Client: The target is a protease inhibitor from Marfavirus: MSVTGKTFKLTDEKFKEYLGRYSTIAEVFVECNPTNLPFKVLACDEGGNILAIEIPGGKVLRADEDELSEYWCIFLDTAYNRDMPGFHLVEADPVVAPSEEETGYYVLTVNKDSKAILGPLTSKDAYEFAERQALNAVPEVVVQVLKIEATASVEVKFK

The starting minibinder is: SYKERKRKIWKLIHQNEEVLKKPTEEQIEKGKKAFIENNPDVIEELEEIYEEMKEEGYSEEEIEKELKKNFVKSYQFWIMVEMLIDALEAKQ

Consultant: Every structure here, and every gain, loss or tie, is computed rather than measured.

Client: The first round mutates the binder's loop with K21->R/K22->E. What do those lysines do?

Consultant: K21 rests against target Y71. K22 forms a salt bridge with target D64 and hydrogen bonds with the backbone of target S69 and E70. The pair scores far below the start, with no reliable placement of the binder. An acid facing D64 probably brings repulsion.

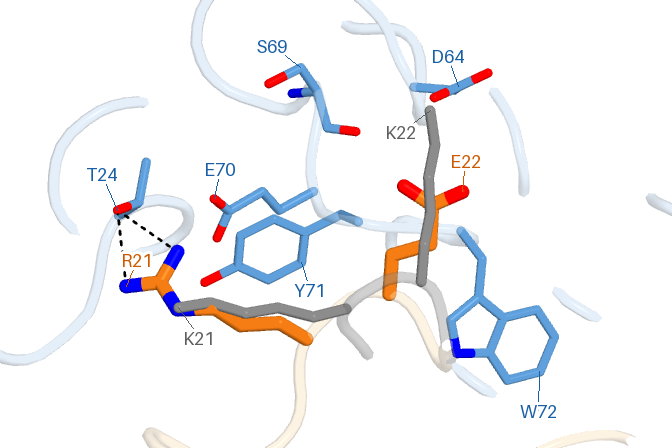
K21->R/K22->E near target D64, E70 and Y71, with old side chains gray, new ones orange and target residues blue. In every panel, a dashed line is a polar contact in that particular model; a bond that most other predictions lack is treated as absent in the text.

Client: What about I13->V/K73->L?

Consultant: Binder I13 grazes target L76, while K73, in the third helix, pairs with target D77. Predicted affinity is lower. Neither replacement keeps a steady contact, and losing the salt bridge is a plausible cost.

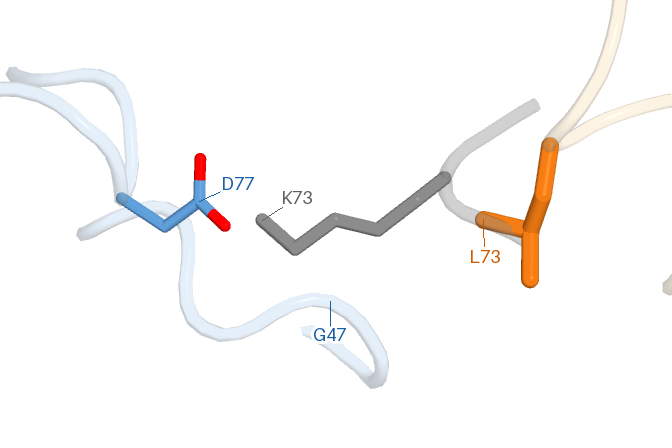
K73->L beside target G47 and D77.

Client: And K11->P/K21->M?

Consultant: K11, in the first helix, skims target P85, and K21 leans on target Y71. The calculation disfavors this pair. Both replacements touch the target, but binder R7 loses target P85 and binder H14 loses target L76. Proline may distort the helix carrying them.

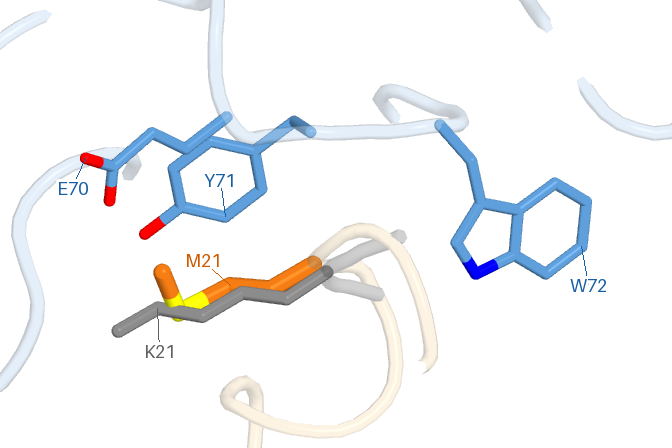
K21->M beside target E70 and Y71.

Client: How does I13->M/L20->V fare?

Consultant: I13 is peripheral, whereas L20 in the loop nestles among target I25, Y71 and L76. This scores below the baseline. M13 finds no lasting partner, and V20 gains target C73 but loses I25, suggesting valine is too short to span the patch.

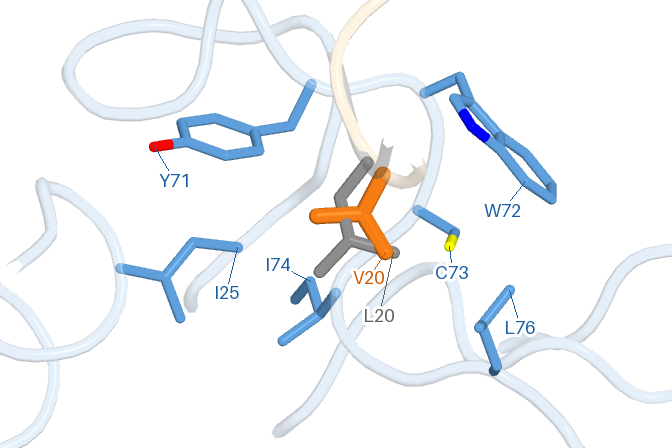
L20->V among target I25, Y71, C73 and L76.

Client: What happens with K11->E/L20->F?

Consultant: These replace the light touch on target P85 and that same leucine. Predicted affinity is much higher, and this becomes the baseline. F20 keeps leucine's partners and adds target C73, while E11 settles against P85. Binder E17 gains a hydrogen bond to target Y71, and K21 a salt bridge to target E70. The ring probably fills the hydrophobic patch better, though neither mutation is tested alone.

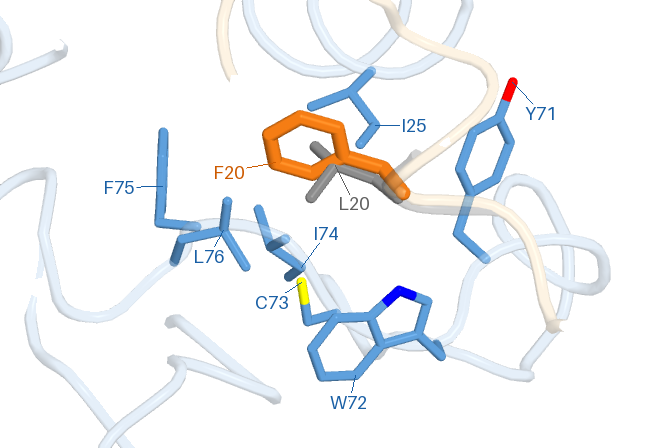
L20->F among target I25, Y71, C73 and L76.

Client: From there, K21->E/Q76->L?

Consultant: K21 now pairs with target E70, and Q76 in the third helix hydrogen bonds to target D45 and N49. The change is predicted to be very harmful, leaving the binding position uncertain. Glutamate could repel E70, and leucine's side chain cannot form hydrogen bonds.

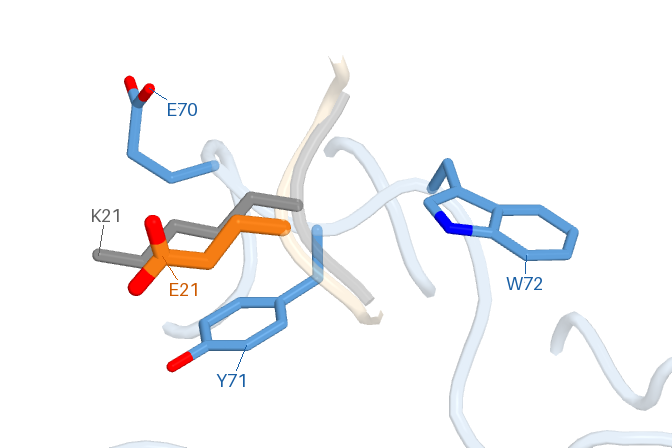
K21->E near target E70 and Y71.

Client: What of H14->L/K73->H?

Consultant: H14, in the first helix, hydrogen bonds to target T78 and touches L76, A79 and G86 there. K73 bridges to target D77. The result falls far below the baseline. L14 contacts only target P85, and H73 hardly reaches D77. Losing both polar links probably matters.

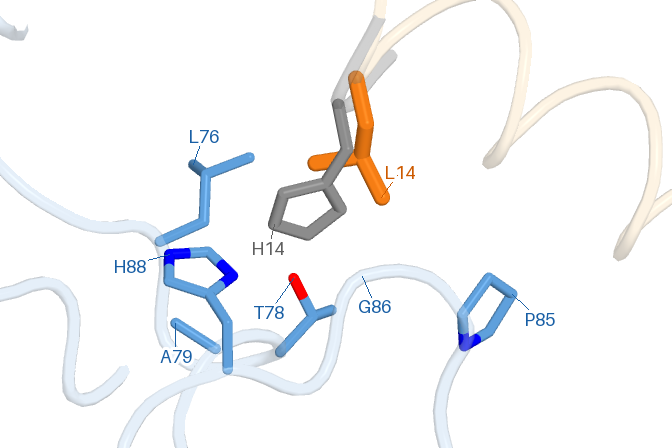
H14->L near target L76, T78 and P85.

Client: Then W10->E/E66->L?

Consultant: W10, in the first helix, covers target T78, M84 and P85, while E66 brushes target M1. The calculation strongly disfavors this. E10 only skims tryptophan's partners, and L66 has none. A charged group seems a poor match for that largely nonpolar surface.

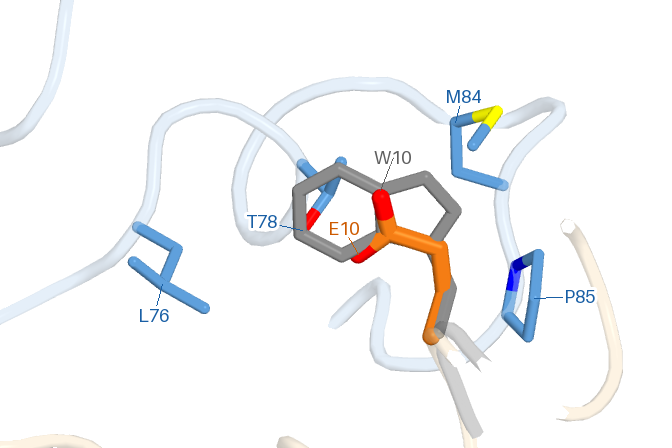
W10->E beside target T78, M84 and P85.

Client: How about H14->W/K22->L?

Consultant: These replace the hydrogen bond partner of target T78 and the charge facing target D64. Predicted affinity drops sharply, and no dependable arrangement emerges. Tryptophan may crowd the site, and leucine cannot form the salt bridge.

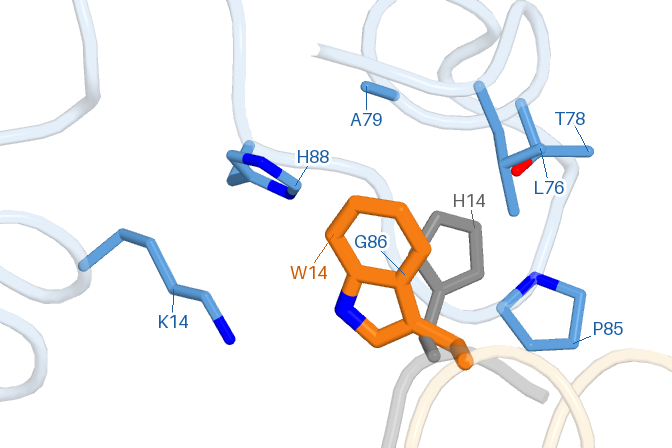
H14->W near target L76, T78 and G86.

Client: And E17->D/K21->R?

Consultant: E17, in the loop, touches target S23 and hydrogen bonds to target Y71 and the T24 backbone. K21 pairs with target E70. The swap is predicted to be harmless, scoring about level, and the baseline stays. D17 keeps Y71 but loses T24, while R21 trades the salt bridge for a hydrogen bond to Y71. Both seem to tolerate a like-charged substitute.

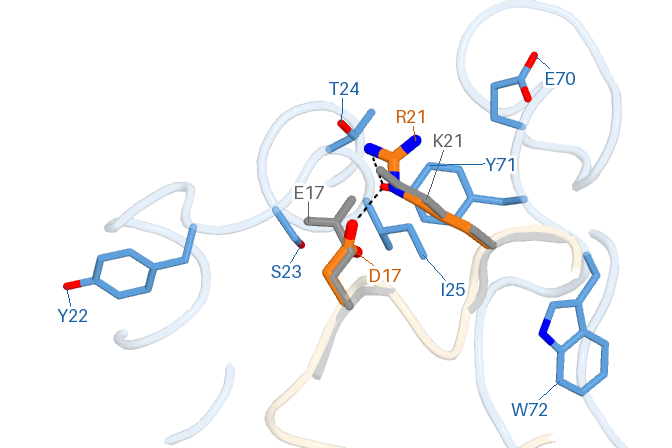
E17->D/K21->R near target S23, T24, E70 and Y71.

Client: What does H14->A/E66->Y do?

Consultant: H14 bonds to target T78, and E66 sits at the fringe by target M1. This scores below the baseline. A14 just grazes target P85 and G86, and Y66 makes no steady contact. Alanine probably leaves histidine's space unfilled, as well as losing its hydrogen bond.

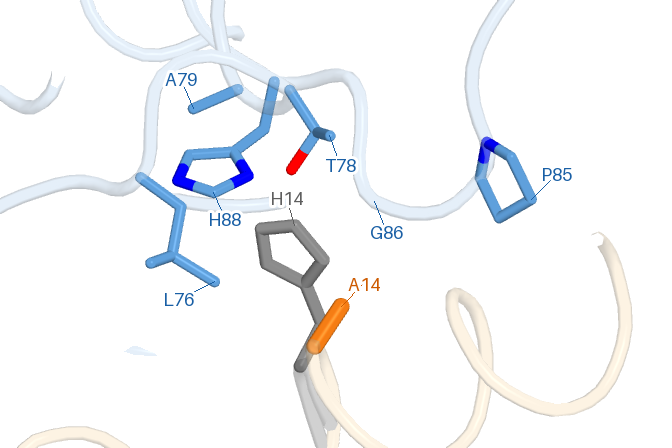
H14->A near target T78, P85 and G86.

Client: What about K22->A/K65->R?

Consultant: K22 engages target D64, S69, E70 and W72, while K65 in the third helix has no regular partner. Predicted affinity is much lower. R65 also stays clear, and A22 retains only the backbone hydrogen bond with E70. That points to the lysine side chain as an anchor.

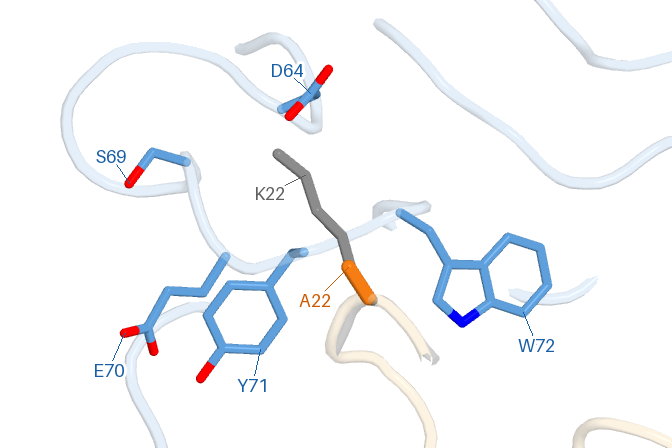
K22->A near target D64, S69, E70 and W72.

Client: And K22->R/Q76->L?

Consultant: These alter that lysine and the glutamine bonded to target D45 and N49. The pair is heavily disfavored by the calculation. R22 keeps the salt bridge and hydrogen bonds but loses lysine's close packing. Binder L76 touches target W72 and gives up both hydrogen bonds. Either loss could be responsible.

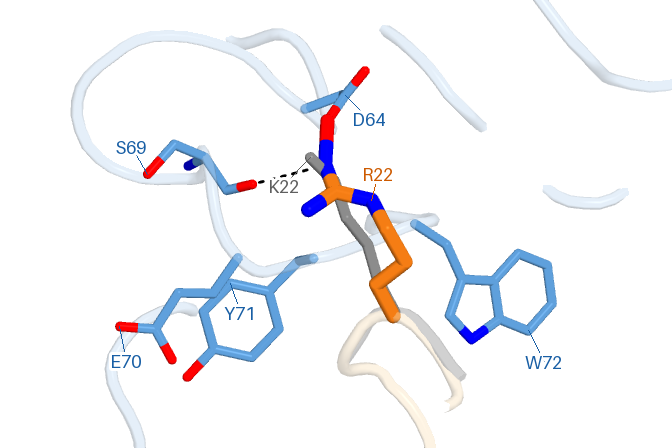
K22->R near target D64, S69 and E70.

Client: How does F20->K/K65->H come out?

Consultant: F20 occupies the patch formed by target I25, Y71, C73 and L76, while K65 is off the interface. It scores far below the baseline. H65 makes no stable contact. K20 hydrogen bonds to the target I74 backbone but loses L76, and binder E17 lets go of Y71. Burying a charge probably costs more than the new bond returns.

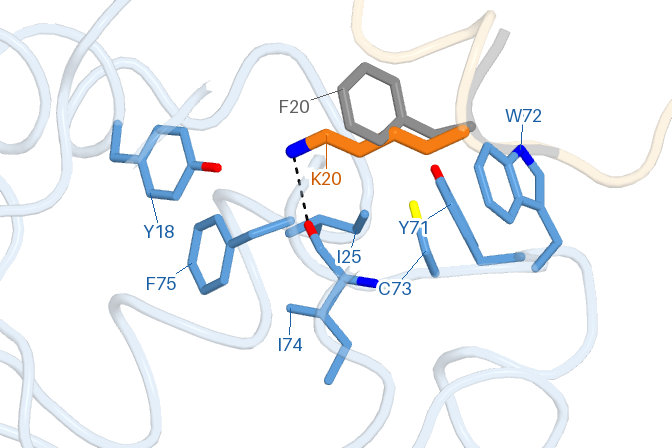
F20->K among target I25, Y71, C73 and I74.

Client: Next, W10->M/K32->E?

Consultant: W10 lies across target T78, M84 and P85, and K32 in the second helix has no steady target contact. This is predicted to be helpful and becomes the baseline. M10 touches only T78, and E32 stays off the interface, so the contacts do not explain the gain. Either mutation might contribute.

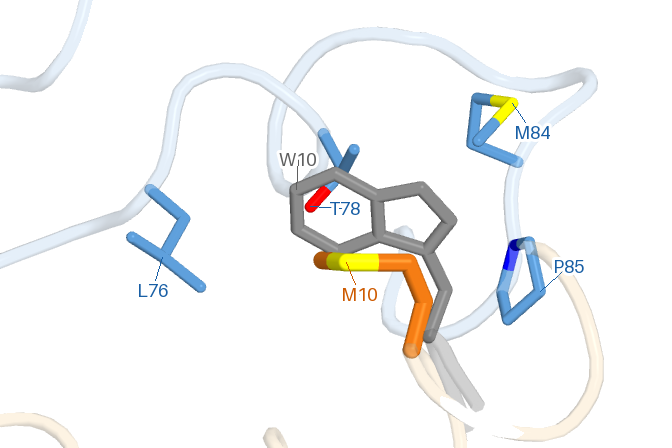
W10->M beside target T78, M84 and P85.

Client: What follows from V72->H/M83->S?

Consultant: Both sit in the binder's third helix, with V72 against target E46 and M83 skimming target W72. Predicted affinity falls steeply. H72 adds contacts with target G47 and D45, including a hydrogen bond to D45, but S83 has none, and binder K22 loses W72. The bulkier histidine may shift the helix, or serine may weaken it.

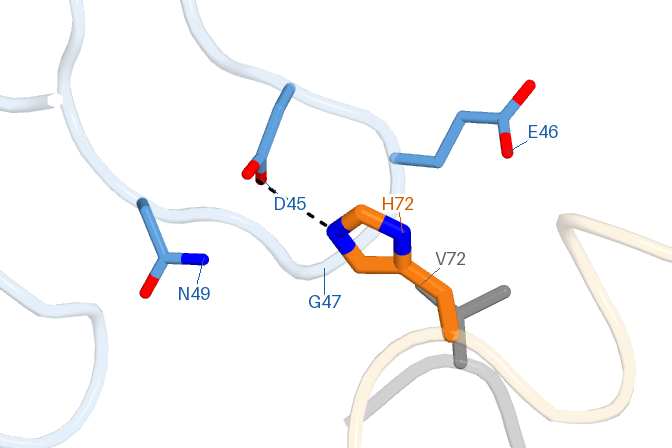
V72->H beside target D45, E46 and G47.

Client: And F20->Q/K22->G?

Consultant: F20 fills the hydrophobic patch, and K22 holds target D64. Replacing them is predicted to be severely harmful, and the binder has no trustworthy placement. Both anchors are probably lost, and glycine may loosen the loop.

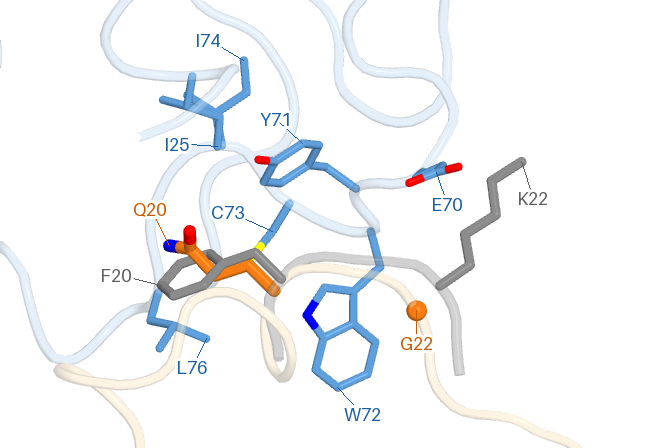
F20->Q/K22->G near target I25, E70, Y71 and L76.

Client: What about F20->I/K21->R?

Consultant: F20 contacts target I25, Y71, C73 and L76, and K21 bridges to target E70. This scores far below the baseline. Both replacements keep those partners, although binder E17 loses its hydrogen bond to Y71 and binder M80 leaves target W72. Since R21 is tolerated alongside D17, isoleucine is the likelier cause, perhaps because its branched shape fits less well than a flat ring.

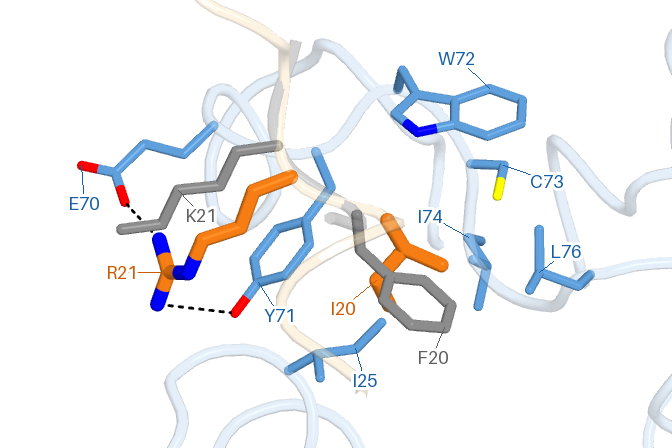
F20->I/K21->R near target I25, E70, Y71 and L76.

Client: Which design is best overall?

Consultant: The one carrying W10->M/K11->E/L20->F/K32->E. It scores far above the start, with a confidently predicted interface: SYKERKRKIMELIHQNEEVFKKPTEEQIEKGEKAFIENNPDVIEELEEIYEEMKEEGYSEEEIEKELKKNFVKSYQFWIMVEMLIDALEAKQ

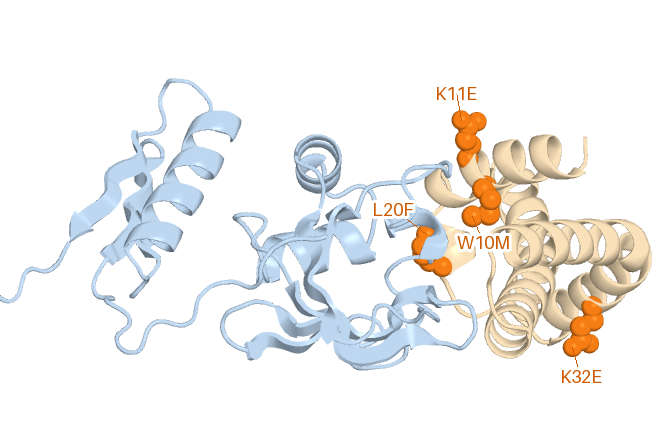
The final complex, with the target pale blue, the binder pale orange and side chains that differ from the start as orange spheres.

Client: So what does this target want from a binder?

Consultant: The predictions favor a loop that hydrogen bonds through its backbone to target E70 and W72 and presents two anchors. One is phenylalanine at binder position 20, against target I25, Y71, C73 and L76. The other is lysine at 22, facing target D64. Beside them, an acid at 17 and a base at 21 suit target Y71 and E70.

On the binder's helices, they favor H14 bonded to target T78, K73 paired with target D77, and Q76 bonded to target D45 and N49. The best design also keeps small V72 against target E46 and has nonpolar methionine at 10, by T78.

They argue against acids at 10, 21 or 22, smaller or polar residues at 20, proline in the first helix, and trading polar links for hydrophobic side chains. Because the mutations come in pairs, each single-position preference remains an inference.